User: The target is Head-to-tail stopper, from unclassified Caudoviricetes.
Target sequence: MQTITATIESVTRGKNTKSGNPNLTVEVLTSSEPYPGRATFKVRNDSFLASRIVNGEFDDGEPRVFALTRAGRLDFEVV
Starting binder sequence: SNWKDMTFDEAHDILEEMADKHPALAKYVDERFEKMALITAKKGADNVTKKEKKDFLNAELKGLKEFEKKEGKTLNPEDVQNLKLFAKSL
Every effect on binding discussed here rests on a computed interface score, and the structures are computed models too; none of it is an experimental measurement. How would D9E + E10D change the binder's engagement with the target?

Expert: Both residues sit on the binder's helix 1. Asp9 forms salt bridges with the target's Lys42 and Arg73, and Glu10 forms one with the target's Lys18. The pair of swaps is predicted to strengthen engagement by a large margin, so this variant becomes the parent sequence. Glu9 now packs against Lys42 and keeps a salt bridge to it, while Asp10 packs against Lys18. Nearby, binder Asp13 gains packing on Asn45 and Glu16 gains a salt bridge with Arg73, though Asp20 loses its salt bridge with Arg70. Both positions stay acidic, which suits a basic patch; perhaps the new side-chain lengths fit it better. The swaps came together, so neither can be credited alone.

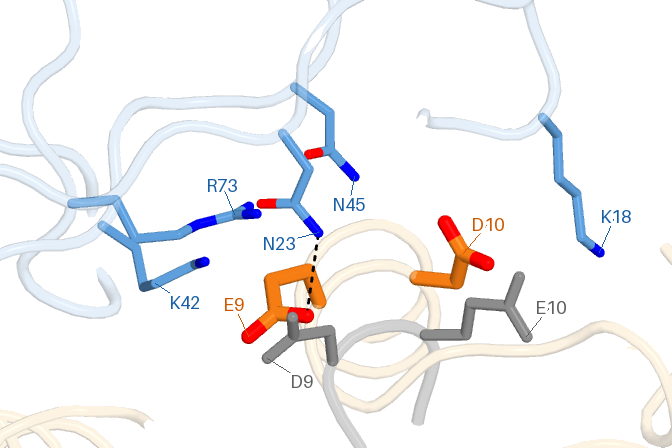
D9E + E10D beside target residues Lys18, Asn23, Lys42, Asn45 and Arg73, with old side chains gray, new ones orange and the target's residues blue. The close-ups each come from a single predicted structure, whose polar contacts are dashed; some don't hold up in repeat predictions, and the text doesn't count them.

User: Next, tell me what E9L + K42R does to affinity for the target.

Expert: Glu9 packs on the target's Lys42 and pairs with its charge. The binder's own Lys42, on helix 2, lies against the target's Pro36. The modelled effect is to lower affinity, and by a lot, so the parent sequence stands. Leu9 still packs on the target's Lys42, and its backbone hydrogen-bonds to Arg73, but the salt bridge is gone. Arg42 keeps the contact with Pro36. A likely reason is that leucine cannot answer the lysine's positive charge, though the paired K42R swap leaves some doubt.

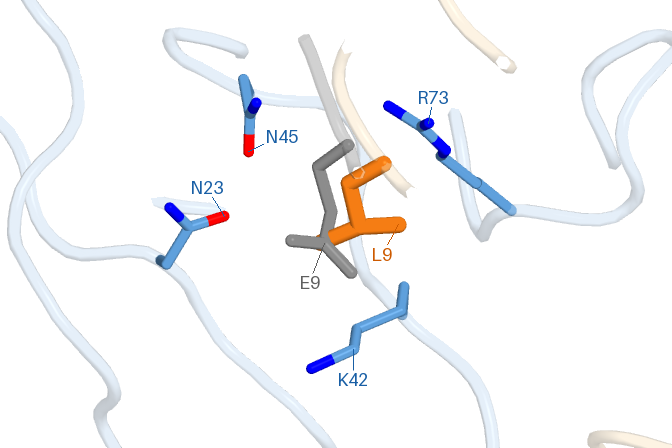
E9L beside target residues Asn23, Lys42, Asn45 and Arg73.

User: Any binding benefit from M6L + E16D?

Expert: Met6, in a loop, has no steady contact with the target. Glu16, on helix 1, is busier: its side chain hydrogen-bonds to Thr69 and to the backbone of Ala71, packs on Ala71 and forms a salt bridge with Arg73. None is predicted; the pair is a serious liability, and the parent sequence is kept. The model no longer settles on a reliable placement for the binder, so new contacts can't be read. Aspartate keeps the charge but is shorter, and may not reach everything glutamate does. M6L was not tested separately.

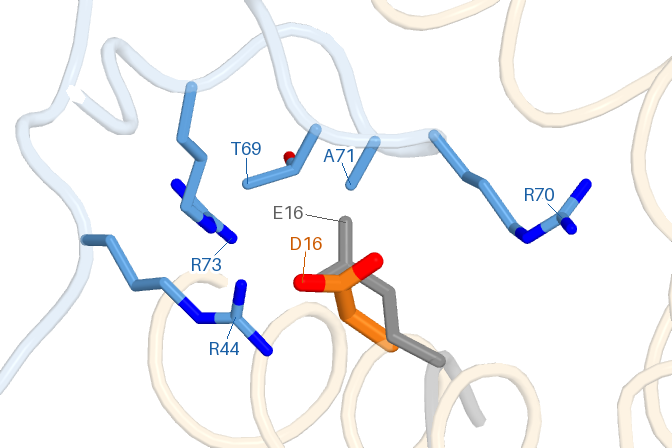
E16D beside target residues Arg44, Thr69, Arg70, Ala71 and Arg73.

User: What happens to binding in the E9D + A19V variant?

Expert: Glu9 packs on and pairs with the target's Lys42. Ala19, further along helix 1, packs on the target's Arg70. Binding likely goes down, again by a large predicted step, and the parent sequence stays. Asp9 forms salt bridges with both Lys42 and Arg73, Asp10 regains one with Lys18, and Val19 still packs on Arg70. Against that, Asp13 loses its hydrogen bond and packing with Asn45. More salt bridges do not bring a better prediction here; the lost Asn45 contacts may be part of the cost. Which swap is responsible can't be told from this variant.

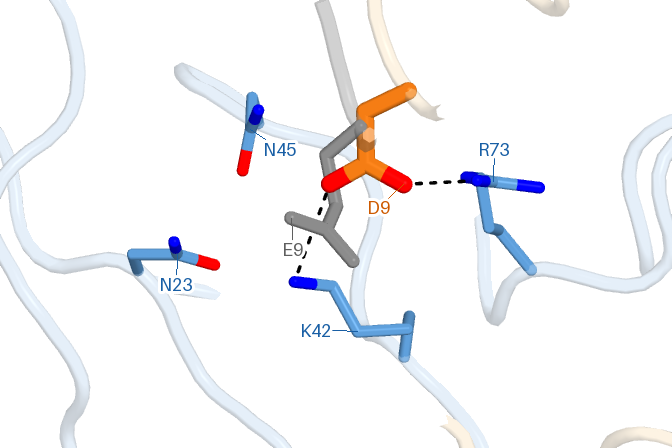
E9D beside target residues Asn23, Lys42, Asn45 and Arg73.

User: Does the H12L variant retain less affinity for the target than the running best?

Expert: His12, on helix 1, packs on the target's Ala71. No, by prediction it retains about the same, so the parent sequence is unchanged. Leu12 packs on Ala71 and also on Arg73. Around it, Asp10 gains a salt bridge with Lys18, while Asp13 loses its packing on Asn45 and Asp30 its packing on Arg70. Either side chain can cover a small nonpolar alanine, which may be why the exchange comes out even.

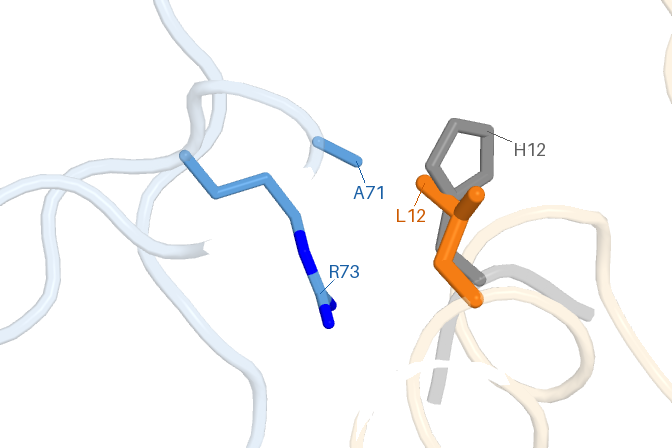
H12L beside target residues Ala71 and Arg73.

User: How would D5M + K42Q change the binder's engagement with the target?

Expert: Asp5, in a loop, only grazes the target's Lys15 and Lys18. The binder's Lys42 packs on Pro36. Engagement is predicted to stay about level, and the parent sequence carries on. Met5 has no steady contact, while Gln42 still packs on Pro36. Asp10 picks up a hydrogen bond with Asn45, and Asp20 a salt bridge with Arg70. Proline carries no charge, so an uncharged glutamine can plausibly cover it as well as lysine does.

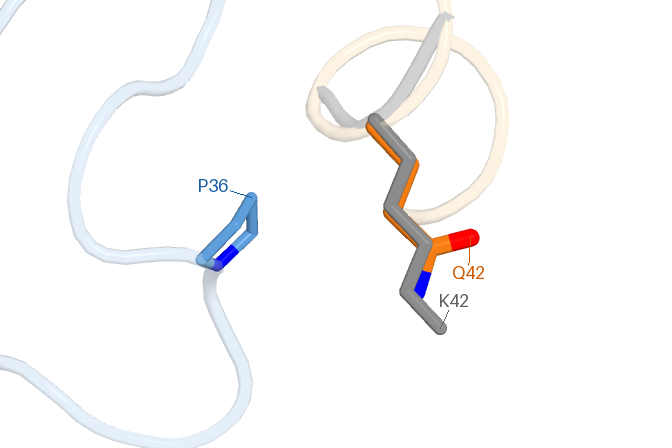
K42Q beside target residue Pro36.

User: Tell me what E16Y + A41V does to affinity for the target.

Expert: Glu16 holds Thr69, Ala71 and Arg73 through hydrogen bonds, packing and a salt bridge. Ala41, on helix 2, packs on the target's Tyr35 and shares a backbone-to-backbone hydrogen bond with Thr40. The pair is predicted to lower affinity greatly, so the parent sequence remains. The model finds no dependable placement, leaving no new contacts to describe. Tyrosine lacks the negative charge that pairs with Arg73, a probable part of the loss, but valine's extra bulk at position 41 could matter too.

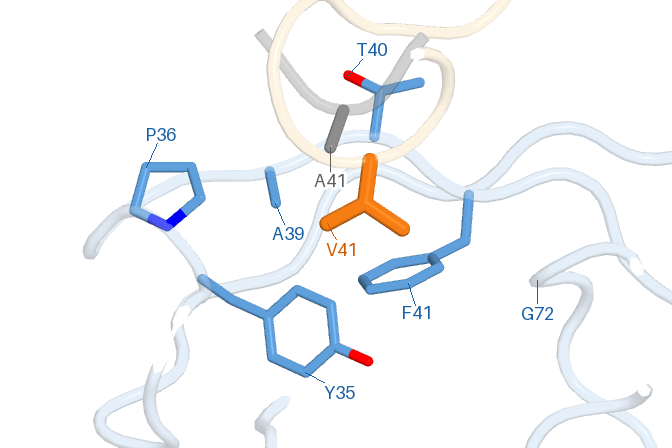
A41V beside target residues Tyr35, Pro36, Ala39, Thr40, Phe41 and Gly72.

User: Any binding benefit from A19V on its own?

Expert: Ala19 packs on the target's Arg70. Yes, a plain predicted benefit, and this variant becomes the parent sequence. Val19 packs on the same arginine, probably covering more of its side chain with its larger nonpolar surface. This also sheds light on the earlier E9D + A19V result: since A19V helps alone, E9D looks like the harmful half of that pair.

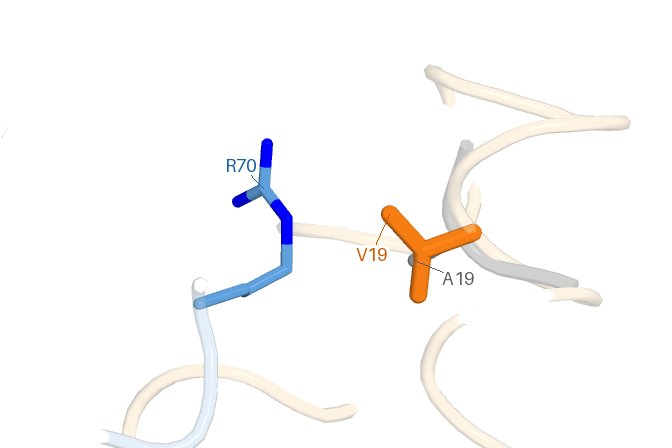
A19V beside target residue Arg70.

User: What happens to binding in the H12Q + E16R variant?

Expert: His12 packs on the target's Ala71, and Glu16 bonds with Thr69, Ala71 and Arg73. Binding likely goes down, with a large predicted drop, so the parent sequence is kept. No trustworthy placement emerges from the model. Arginine at position 16 would replace an attraction to Arg73 with a repulsion between like charges, which fits the result. The H12Q swap was not isolated, so its share is unknown.

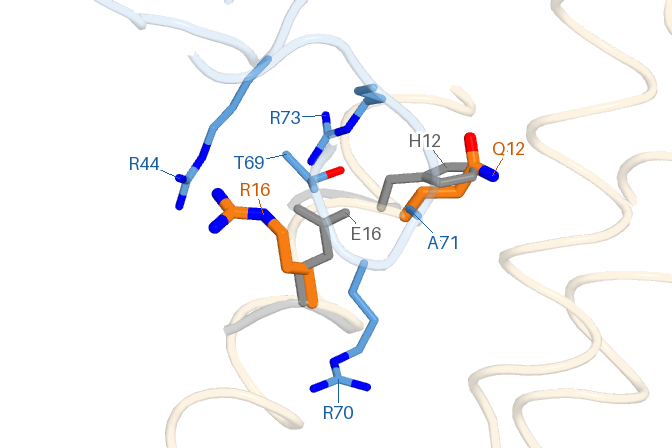
H12Q + E16R laid onto the earlier design's pose, beside target residues Arg44, Thr69, Arg70, Ala71 and Arg73.

User: Does the F33Y + G44S variant retain less affinity for the target than the running best?

Expert: Phe33, on helix 2, packs on the target's Arg70 and Ala71. Gly44, in a loop, lightly brushes Thr40. Yes, it is predicted to retain far less, and the parent sequence stays. The binder's modelled position becomes unreliable, so no new contacts can be given. Tyrosine adds a polar hydroxyl to a ring that packs on the target, which may be unwelcome there, but serine in place of a flexible glycine is an equally open suspect.

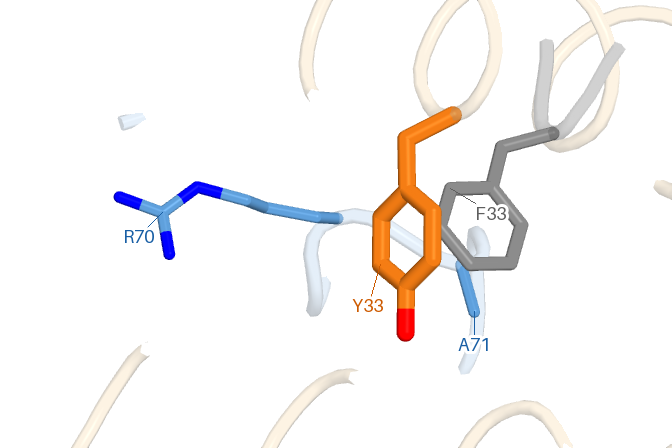
F33Y beside target residues Arg70 and Ala71.

User: How would S89G change the binder's engagement with the target?

Expert: Ser89, on helix 4 near the end of the chain, has no steady contact with the target. Engagement is predicted to be essentially unchanged, and the parent sequence stands. Gly89 makes no steady contact either, so a neutral result is unsurprising at a position away from the interface.

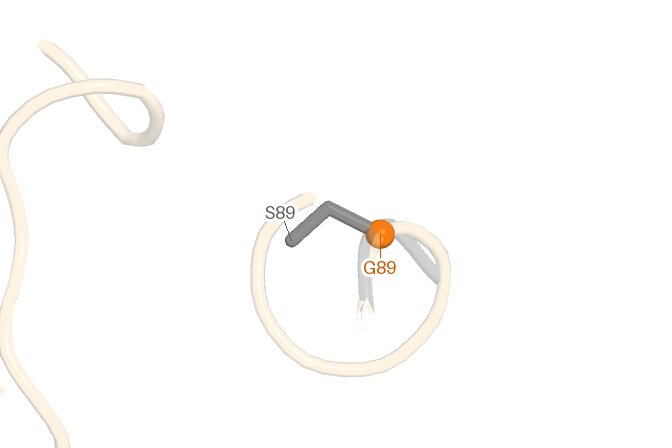
S89G, with no target residue close enough to be drawn.

User: Tell me what H12L + T40G does to affinity for the target.

Expert: His12 packs on the target's Ala71, and the binder's Thr40, on helix 2, just skims the target's Thr40. Affinity is predicted to be left about unchanged, so the parent sequence is retained. Leu12 again packs on Ala71 and Arg73, and Gly40 still skims Thr40. Asp10 gains a salt bridge with Lys18, but Glu9 loses its hydrogen bond to Asn23 and its salt bridge with Lys42. Those losses might suggest a worse result, so the contacts don't fully explain this one. It does agree with H12L alone, which also came out level.

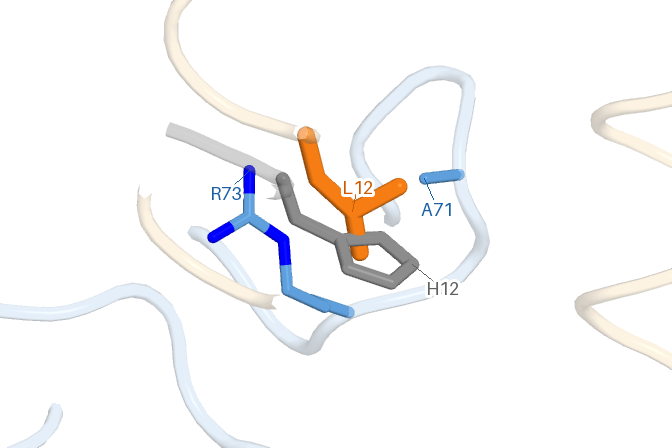
H12L, from the H12L + T40G variant, beside target residues Ala71 and Arg73.

User: Any binding benefit from E31K + E34K?

Expert: Glu31 and Glu34 are both on helix 2, and neither has a steady contact with the target. Yes, a plain predicted benefit, and this variant becomes the parent sequence. Lys31 and Lys34 make no steady contact either, so the contacts don't explain the gain. Nor can it be divided between the two swaps.

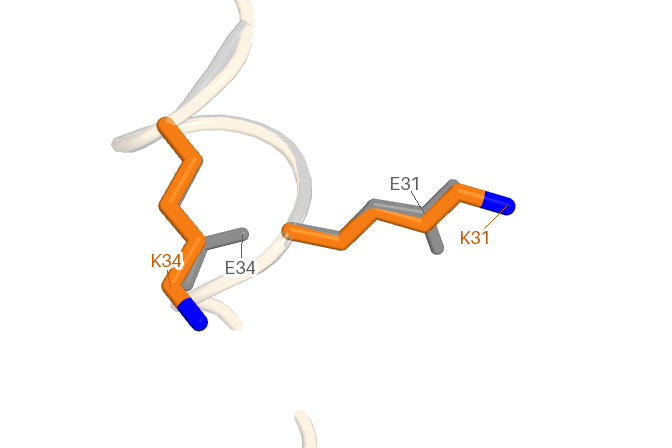
E31K + E34K, with no target residue close enough to be drawn.

User: What happens to binding in the E9N variant?

Expert: In the parent sequence, Glu9 hydrogen-bonds to the target's Asn23, packs on Asn23 and Lys42, and forms a salt bridge with Lys42; its backbone also hydrogen-bonds to Arg73. Binding likely goes down, a plain predicted loss, and the parent sequence stays. Asn9 hydrogen-bonds to Asn23, Asn45, Arg73 and the backbone of Val43, and keeps the backbone bond to Arg73. Yet it has no charge to pair with Lys42. That missing salt bridge probably outweighs the added hydrogen bonds.

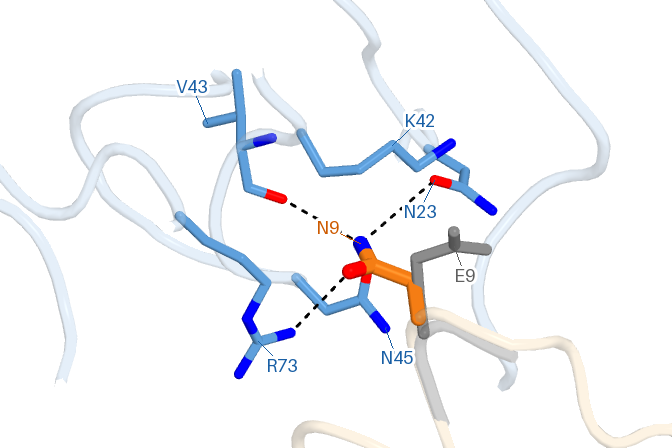
E9N beside target residues Asn23, Lys42, Val43, Asn45 and Arg73.

User: Does the E9S + D30E variant retain less affinity for the target than the running best?

Expert: Glu9 engages Asn23, Lys42 and Arg73 as just described. Asp30, on helix 2, packs on the target's Arg70 and forms a salt bridge with it. Yes, it is predicted to retain much less, so the parent sequence holds. Ser9 merely touches the edges of Asn23, Lys42 and Arg73. Glu30 keeps the salt bridge with Arg70 but not the packing. Serine is small and uncharged, a likely source of much of the loss, though D30E may contribute.

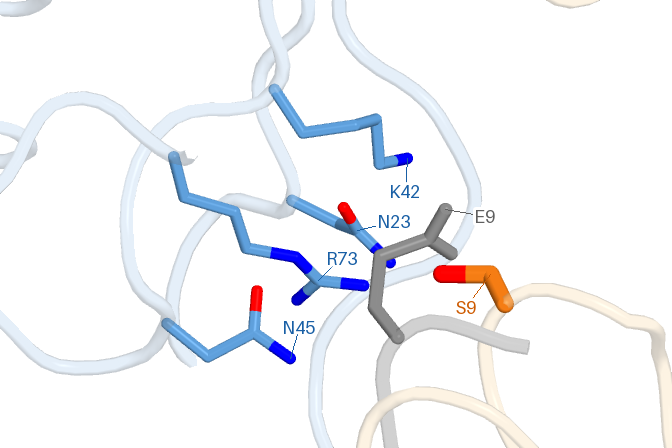
E9S beside target residues Asn23, Lys42, Asn45 and Arg73.

User: How would D13H + A37E change the binder's engagement with the target?

Expert: Asp13, on helix 1, hydrogen-bonds to and packs on the target's Asn45, and forms a salt bridge with Arg73. Ala37, on helix 2, lightly meets Ala71 and Gly72. The pair is predicted to weaken engagement severely, and the parent sequence is kept. The model gives no placement firm enough to read contacts from. Histidine lacks aspartate's negative charge for Arg73, a plausible cause, but a large charged glutamate in place of the small Ala37 may also hurt.

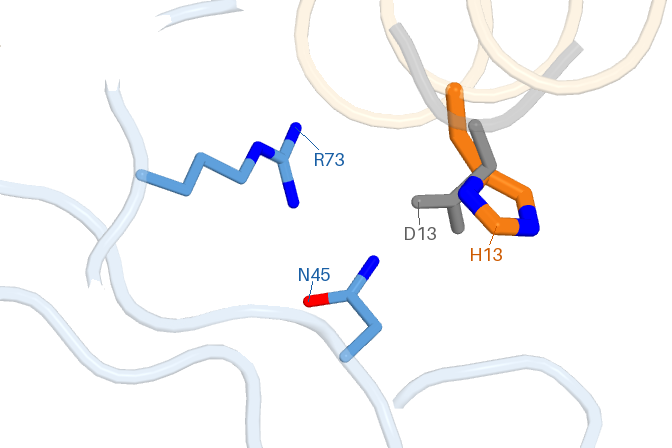
D13H beside target residues Asn45 and Arg73.

User: Tell me what S1E + E9N does to affinity for the target.

Expert: Ser1, at the start of the chain, barely reaches the target's Lys18, while Glu9 has its salt bridge with Lys42 and its contacts with Asn23 and Arg73. Affinity is predicted to be lowered, plainly, so the parent sequence is unchanged. Glu1 finds no steady contact. Asn9 makes the same hydrogen bonds as in the E9N variant and again lacks the salt bridge, while Asp10 no longer packs on Lys18. The result matches E9N alone, so S1E offers no visible rescue.

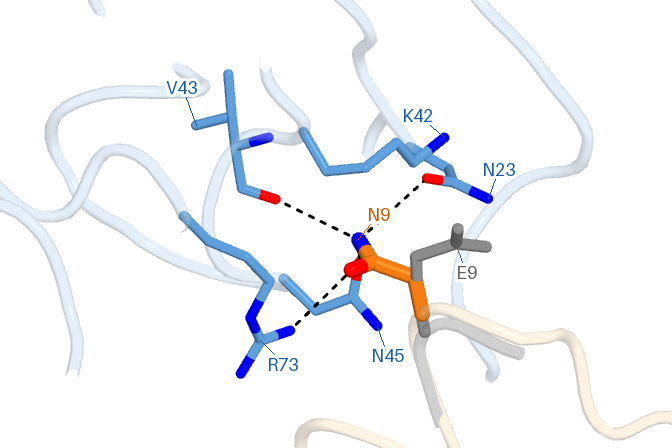
E9N, from the S1E + E9N variant, beside target residues Asn23, Lys42, Val43, Asn45 and Arg73.

User: Which sequence is the overall best, and what does this target want from a binder?

Expert: The best is the starting design with D9E, E10D, A19V, E31K and E34K, predicted to bind far better than the start.
Final binder sequence: SNWKDMTFEDAHDILEEMVDKHPALAKYVDKRFKKMALITAKKGADNVTKKEKKDFLNAELKGLKEFEKKEGKTLNPEDVQNLKLFAKSL

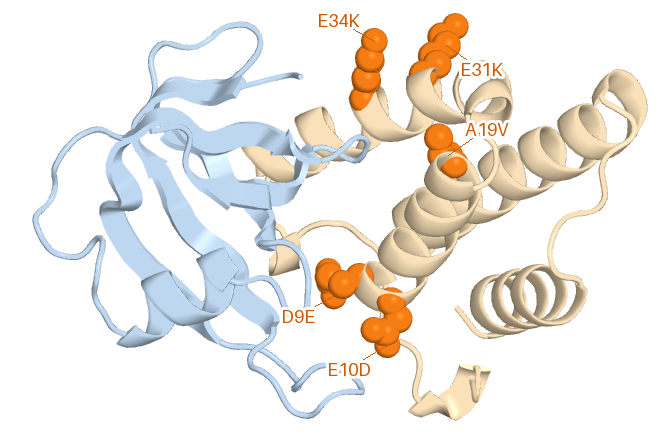
The whole final complex, target pale blue and binder pale orange, with the side chains that differ from the start shown as orange spheres.

The predictions favor an acidic helix 1 against the target's basic patch. Position 9 is the best tested: glutamate, pairing with Lys42, is preferred, and every variant with aspartate, leucine, asparagine or serine there scores lower, though only asparagine was tried alone. Aspartate at 10 came in alongside Glu9, so its own value is unproven. Asp13, facing Asn45 and Arg73, and Glu16, facing Thr69, Ala71 and Arg73, look worth keeping; every variant that changes them fares much worse, but always with a second swap present.

Nonpolar side chains suit the neighboring surface. Valine at 19 is favored over alanine against Arg70, and Phe33 is best left alone, with the same caution about paired swaps. Position 12 accepts histidine or leucine over Ala71, and position 42 seems to accept lysine or glutamine over Pro36. Asp30 pairs with Arg70, and its replacement by glutamate is unproven.

What to avoid is losing negative charge opposite Lys42 and Arg73, and above all placing positive charge there. Lysines at 31 and 34, away from the contacts, are favored as a pair, for reasons the contacts do not show.